Client: The target is bacterial tRNA 2-thiouridine synthesizing protein A: MKHFLDITRETCPMTFVKVKLKLAQINKGEQLEVLLNEGEPLENVPRSCEEQGFKVLSNEPTDEEGKHMLVIEK

The starting antibody Fv, with its heavy (H:) and light (L:) chains each numbered sequentially, is: VH: EVQLQQSGPELVKPGASVKISCKASGYISKYAMMNWVKQSPEKSLEWIGEMLLEYEYITYNQNFKAKATLTVDQSSSTAYMQLKSLTSEDSAVYYCARMVLRRVGGYYYSMDVWGTGTTVTVSS VL: DIQMTQSPASLSASVGATVTITCRTSENINNYLAWYQQRQGKSPQLLVYAASRLEDGVPSRFSGSGSGTQYSLKINSLQSEDVARYYCQHSYRFPDTFGGGTQLEIK

Folding the sequences together gives this model.
Amino acid sequence: MKHFLDITRETCPMTFVKVKLKLAQINKGEQLEVLLNEGEPLENVPRSCEEQGFKVLSNEPTDEEGKHMLVIEK
Amino acid sequence: EVQLQQSGPELVKPGASVKISCKASGYISKYAMMNWVKQSPEKSLEWIGEMLLEYEYITYNQNFKAKATLTVDQSSSTAYMQLKSLTSEDSAVYYCARMVLRRVGGYYYSMDVWGTGTTVTVSS
Amino acid sequence: DIQMTQSPASLSASVGATVTITCRTSENINNYLAWYQQRQGKSPQLLVYAASRLEDGVPSRFSGSGSGTQYSLKINSLQSEDVARYYCQHSYRFPDTFGGGTQLEIK
Repeated sequence: MKHFLDITRETCPMTFVKVKLKLAQINKGEQLEVLLNEGEPLENVPRSCEEQGFKVLSNEPTDEEGKHMLVIEK
Repeated sequence: EVQLQQSGPELVKPGASVKISCKASGYISKYAMMNWVKQSPEKSLEWIGEMLLEYEYITYNQNFKAKATLTVDQSSSTAYMQLKSLTSEDSAVYYCARMVLRRVGGYYYSMDVWGTGTTVTVSS
Repeated sequence: DIQMTQSPASLSASVGATVTITCRTSENINNYLAWYQQRQGKSPQLLVYAASRLEDGVPSRFSGSGSGTQYSLKINSLQSEDVARYYCQHSYRFPDTFGGGTQLEIK
């Protein structure tokens, strides 16, 4: 099952906080798509997810300049 | 068609609290967000906060974080906003509004359904 | 916070005229802008989202345009029923903010 979260409206530190809260609410093996901005979120959110043991499956630019879609498995 | 029916007008004394209800009729997508907006007597609009309905996650405007508390009762499809420690500065019309995400070449939000409005008057 | 400067604050025009309301933003909001109409004594109603996309049911005499930090709402062939207060709003990042509003009257 895939879930979606847009953090492009957040600024640090709420970017990863919101991702972590959402990951806590989904089941192991489910995926979360995270829309995020380039810059600090793109550097820090994937790294923080990996440090906490979540698997980053992909991290690709979107059609909208300056935004990436991150896919995380719980 | 979704409609948002708000509770009726409130006339209250300074220092009191009020709880405004916003009842949805019809289907609200789990991806929708309930927003609250203050309209002053001078007609300025201020965004109070947003609740992501599926997870009840709230983002407040910092200016309202000590003033407003947002809640929802999923079983009755009713959102609530409590305003505390009321002063004359809180006299306003308060709206709930459904915000939806539209994916049309980007990820765009808009308040496509507004509630009926609740007038709060804080008398001295 | 992103500041939204809306102009003019009030506007008077004849039926049939074309009017333009502008909204300047303190930073690029990438078309994450909506326009609302509020008639006297009524709740606001969405006119335009994504800067230029007309909400279903809104007359085609309304149009939105702009990009970056400058956006406009245009009303062609002004009707008496267009007497209202108009607001722009961004949804680019929290907190969302509104323009100060424009009161449109018929002269």

Consultant: All structures and binding effects here come from computation, not laboratory measurement.

Client: True or false: H:Y57N in CDR-H2 would boost affinity for the target.

Consultant: False; predicted affinity falls. H:Y57 rests against target residues M14, K18 and L21, and the variant finds no reliable binding position. Asparagine may cover too little of that surface in this design.

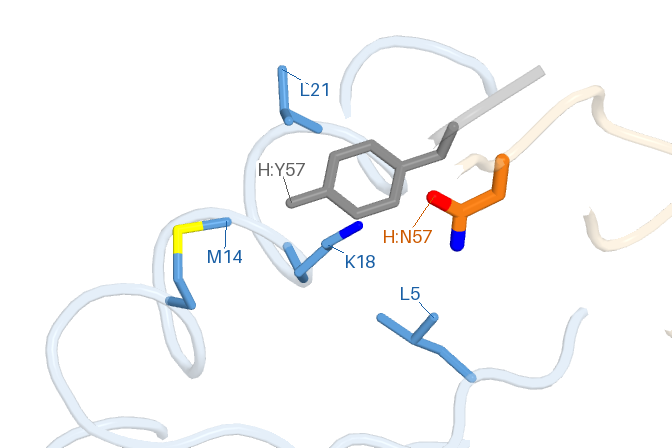
H:Y57N near M14, K18 and L21, with the old side chain gray, the new one orange and target residues (unprefixed throughout) blue. In every panel, a dashed line is a polar contact in that particular model; the text counts only contacts that most of the models share.

Client: What would you expect H:R103G + L:S91K to do to binding?

Consultant: Probably weaken it. H:R103 in CDR-H3 only grazes F4, and L:S91 in CDR-L3 grazes R9. The variant's placement is uncertain. Glycine could loosen the loop or lysine could repel R9, but the effects cannot be separated.

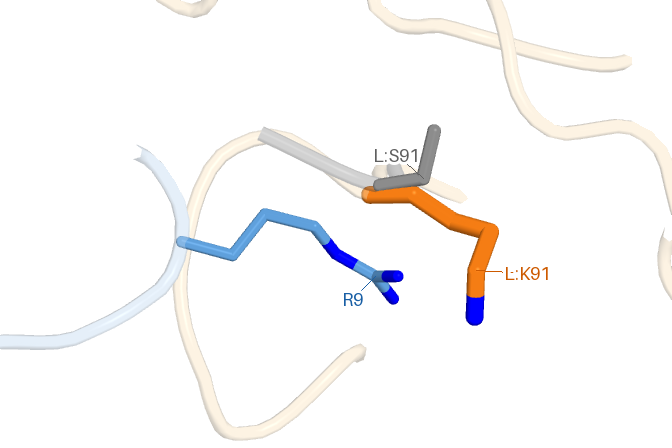
L:S91K beside R9, superimposed on the earlier design's pose.

Client: True or false: H:Y55V + L:F94Y would cost some binding.

Consultant: False; predicted binding holds about level. In CDR-H2, valine keeps H:Y55's contact with Q25 but loses its packing and hydrogen bond with K22. In CDR-L3, tyrosine preserves L:F94's backbone hydrogen bond to R9 and packing on R9 and E10, adding hydrogen bonds to R9 and K18. Gains and losses may cancel. The starting design remains the incumbent.

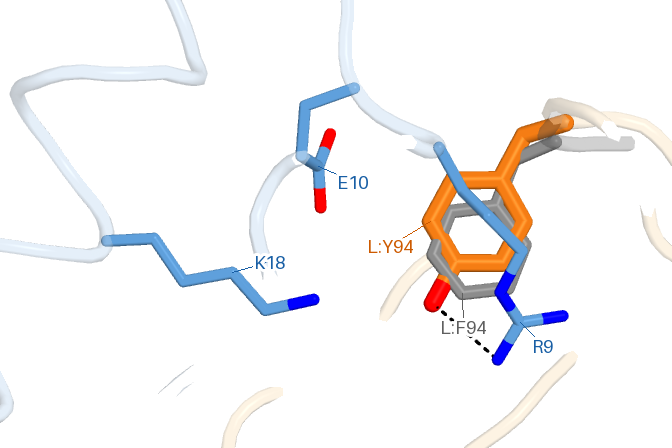
L:F94Y with R9, E10 and K18.

Client: True or false: H:Y109F + L:Y32I would raise affinity.

Consultant: False; computed affinity drops. H:Y109 in CDR-H3 hydrogen-bonds to D6 and lies against R9, while L:Y32 in CDR-L1 hydrogen-bonds to E64 and K67. No dependable pose emerges. Both substitutions remove a hydroxyl facing charged residues, so either could be responsible.

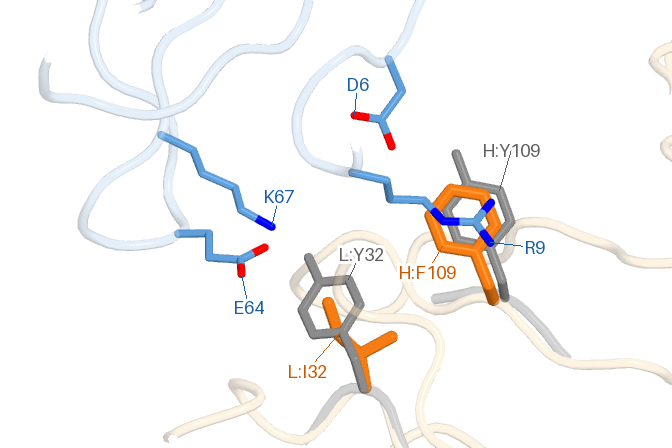
H:Y109F + L:Y32I overlaid on the earlier pose, with D6, R9, E64 and K67.

Client: What should H:R103F + L:Y92Q do?

Consultant: Probably weaken binding. H:R103 brushes F4, and L:Y92 in CDR-L3 brushes T8 and R9. The variant cannot be placed with confidence, and such faint contacts do not explain the loss.

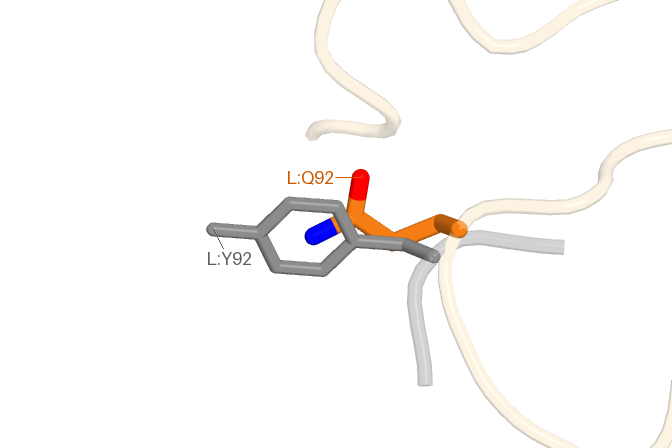
L:Y92Q, with no target residue close enough to draw.

Client: True or false: L:Y32R would sacrifice some binding.

Consultant: False; the model has it gaining. Arginine replaces the tyrosine's hydrogen bonds to E64 and K67 with a salt bridge to E64. That charge pairing apparently outweighs both the nearby positive K67 and the loss of L:D96's salt bridge to R9. H:Y109 also now packs against D6. This becomes the incumbent.

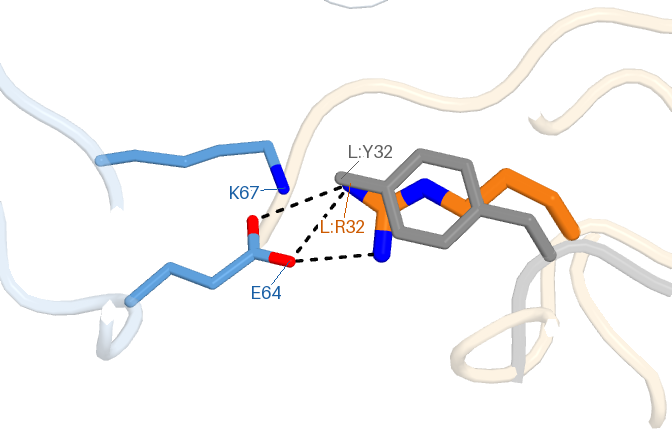
L:Y32R with E64 and K67.

Client: True or false: adding H:R103L would improve affinity.

Consultant: False; predicted affinity falls steeply, with no settled pose. Arginine's light touch on F4 does not account for that. Its charge or its influence on the loop may matter, which would also fit the earlier glycine and phenylalanine variants.

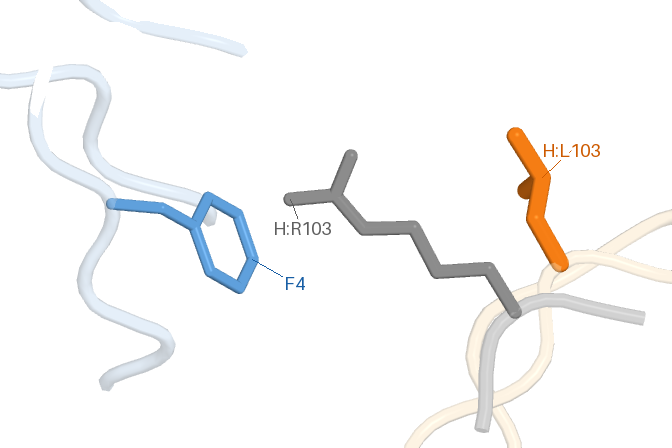
H:R103L near F4.

Client: What do you expect from H:Y107Q?

Consultant: Probably weaker binding. This CDR-H3 tyrosine lies on F4 and L35, a hydrophobic patch on the target's strands. The variant's position is unclear, but polar glutamine is plausibly a poor replacement for a ring there.

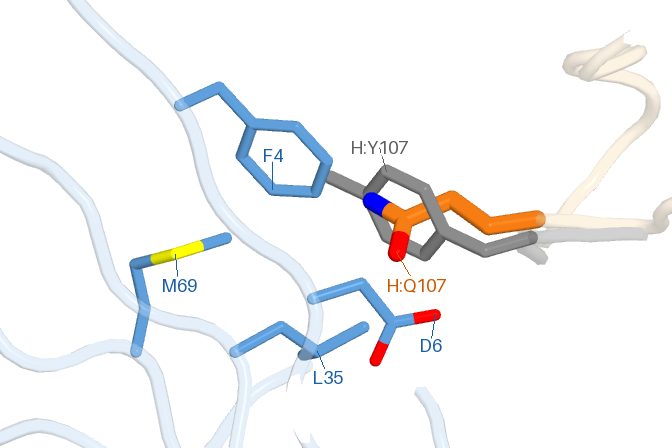
H:Y107Q placed on the earlier pose, with F4, D6, L35 and M69.

Client: True or false: H:M33Y + L:N30E would cost binding.

Consultant: True, a large loss is predicted. H:M33 in CDR-H1 skims R9, and L:N30 in CDR-L1 hydrogen-bonds to E64. Without a trustworthy pose, I can only suggest that tyrosine crowds its surroundings or glutamate repels E64.

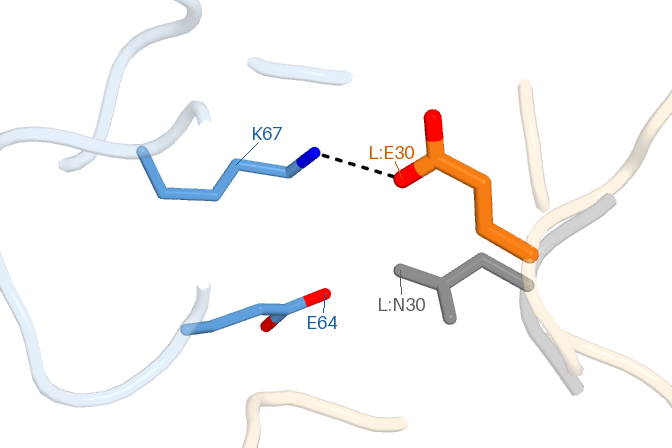
L:N30E with E64 and K67.

Client: True or false: H:Y107F + H:Y109Q would strengthen binding.

Consultant: False; modelled binding is far weaker, and the pose is unresolved. Phenylalanine retains a ring that could cover F4 and L35, whereas glutamine removes the one lying against D6 and R9. That makes H:Y109Q a natural suspect, though the lost H:Y107 hydroxyl could also matter.

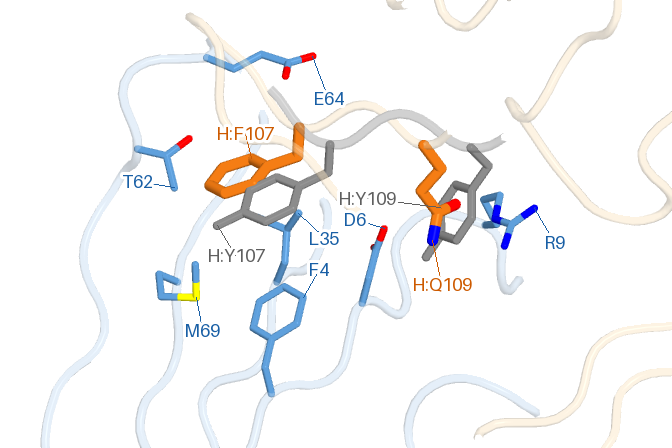
H:Y107F + H:Y109Q with target residues including F4, D6, R9 and L35.

Client: What would H:L52I + H:Y57N, both in CDR-H2, do?

Consultant: Probably strengthen binding greatly. H:L52 grazes K18, while isoleucine makes no lasting target contact. H:N57 gives up the tyrosine's packing on L21 but packs against and hydrogen-bonds to K18, and H:T59 gains a hydrogen bond to K18 too. The loop may now present its polar groups better to this helical lysine.

H:Y57N alone was predicted to hurt the starting design, so its effect seems to depend on H:L52I, L:Y32R or both. The pair joins the incumbent.

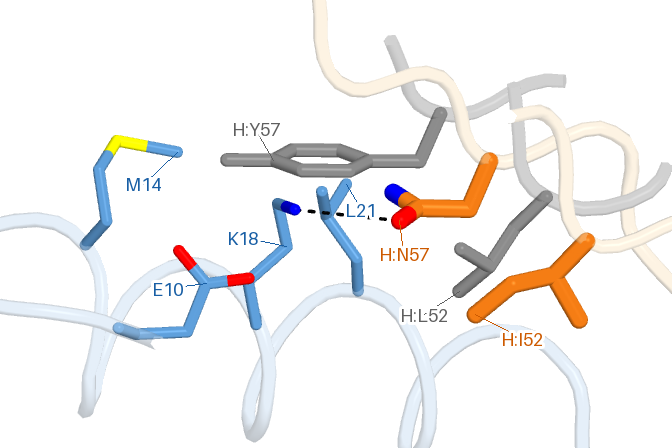
H:L52I + H:Y57N with E10, M14, K18 and L21.

Client: True or false: L:S91D + L:F94H would lose binding.

Consultant: True, heavily so in the prediction, with no credible pose. L:S91 is at the fringe of R9, while L:F94 packs against R9 and E10 and bonds to R9's backbone. Aspartate might seem suited to R9, but it could be awkward to bury, or histidine could pack less well.

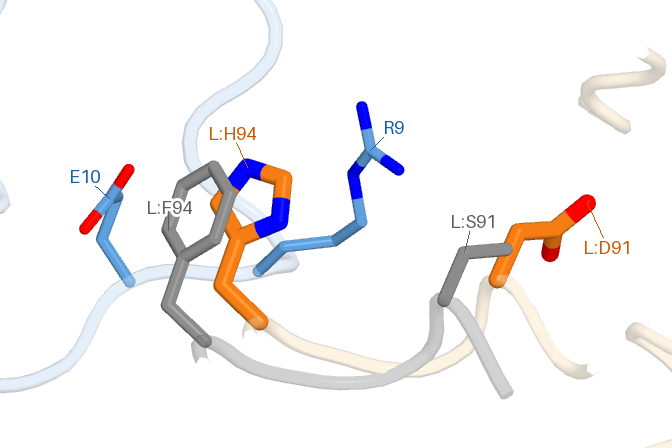
L:S91D + L:F94H with R9 and E10.

Client: True or false: H:Y55D + L:S91I would increase affinity.

Consultant: True, predicted affinity rises. H:Y55 by now only packs against K22 and Q25, whereas aspartate forms a salt bridge with K22 and a backbone hydrogen bond with Q25. L:I91, like serine, scarcely reaches R9. H:Y107 meanwhile leaves F4 and gains a backbone hydrogen bond to E64. The new charge pair is a plausible cause, though neither substitution is isolated. Both enter the incumbent.

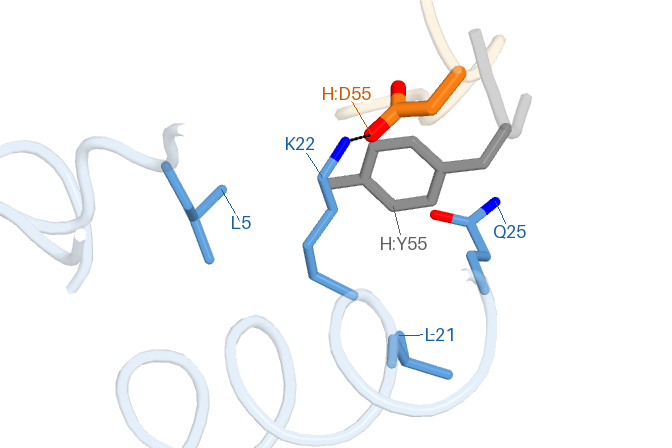
H:Y55D with L21, K22 and Q25.

Client: What is your expectation for H:Y107D?

Consultant: Probably much weaker binding. Tyrosine packs against L35 and M69 and makes that backbone bond to E64, while aspartate merely skims F4 and L35. The incumbent's salt bridge from H:R103 to D63 also disappears. As with glutamine, a smaller polar side chain seems ill suited to this hydrophobic patch.

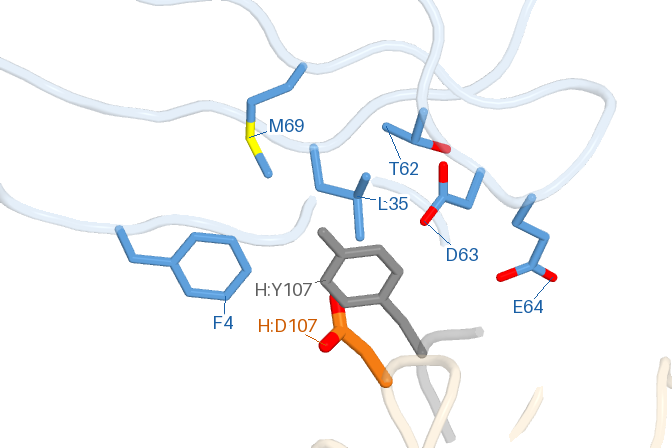
H:Y107D with target residues including F4, L35, E64 and M69.

Client: True or false: H:G106D in CDR-H3 would cost binding.

Consultant: True, and the computed loss is large. Glycine hardly meets E64, but aspartate presses a like charge against it. Although H:Y107 regains F4 and H:D55 packs against Q25, the H:R103–D63 bridge and the H:Y107–E64 bond both go. Repulsion, perhaps with lost glycine flexibility, likely disturbs the loop.

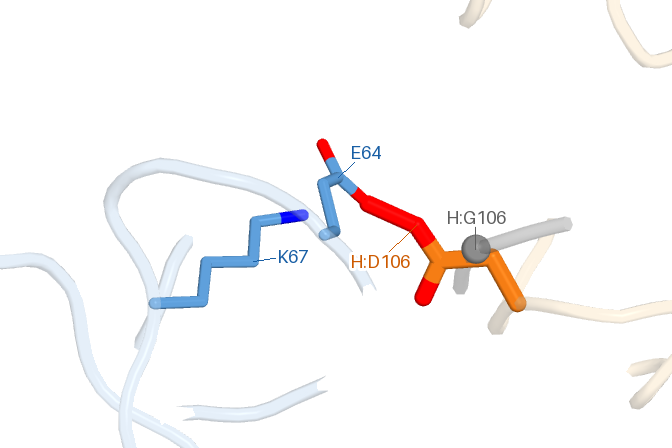
H:G106D with E64 and K67.

Client: Which design comes out best?

Consultant: The one carrying H:L52I + H:Y55D + H:Y57N + L:Y32R + L:S91I, which has a confidently modelled interface and is predicted to bind far better than the start: VH: EVQLQQSGPELVKPGASVKISCKASGYISKYAMMNWVKQSPEKSLEWIGEMILEDENITYNQNFKAKATLTVDQSSSTAYMQLKSLTSEDSAVYYCARMVLRRVGGYYYSMDVWGTGTTVTVSS VL: DIQMTQSPASLSASVGATVTITCRTSENINNRLAWYQQRQGKSPQLLVYAASRLEDGVPSRFSGSGSGTQYSLKINSLQSEDVARYYCQHIYRFPDTFGGGTQLEIK

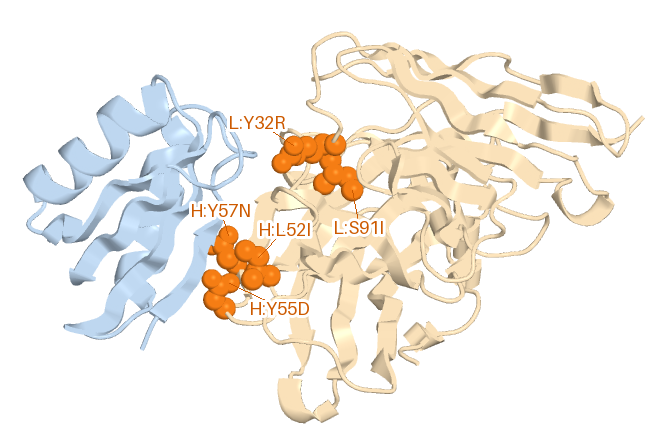
The final complex, with the target pale blue, the binder pale orange and side chains differing from the start as orange spheres.

Client: What does this target want from a binder?

Consultant: The predictions favor matching its charged patches. On the helix, K22 pairs with acidic H:E54 and H:D55, and K18 takes a hydrogen bond from H:T59, in a loop carrying H:I52 and H:N57 together. The acidic loop residues D63 and E64 suit arginines at H:103 and L:32.

They also favor keeping hydrophobic cover on the strands, with H:L101 on F4 and H:Y107 on L35 and M69. R9 is held by a salt bridge from H:E50 and by the rings of L:F94 and H:Y109, the latter also hydrogen-bonding to D6.

They argue against smaller polar residues at H:107, replacing H:R103, and putting an acid beside E64 at H:106 or possibly L:30. Changing H:Y109 also looks risky, although that evidence comes only from paired substitutions.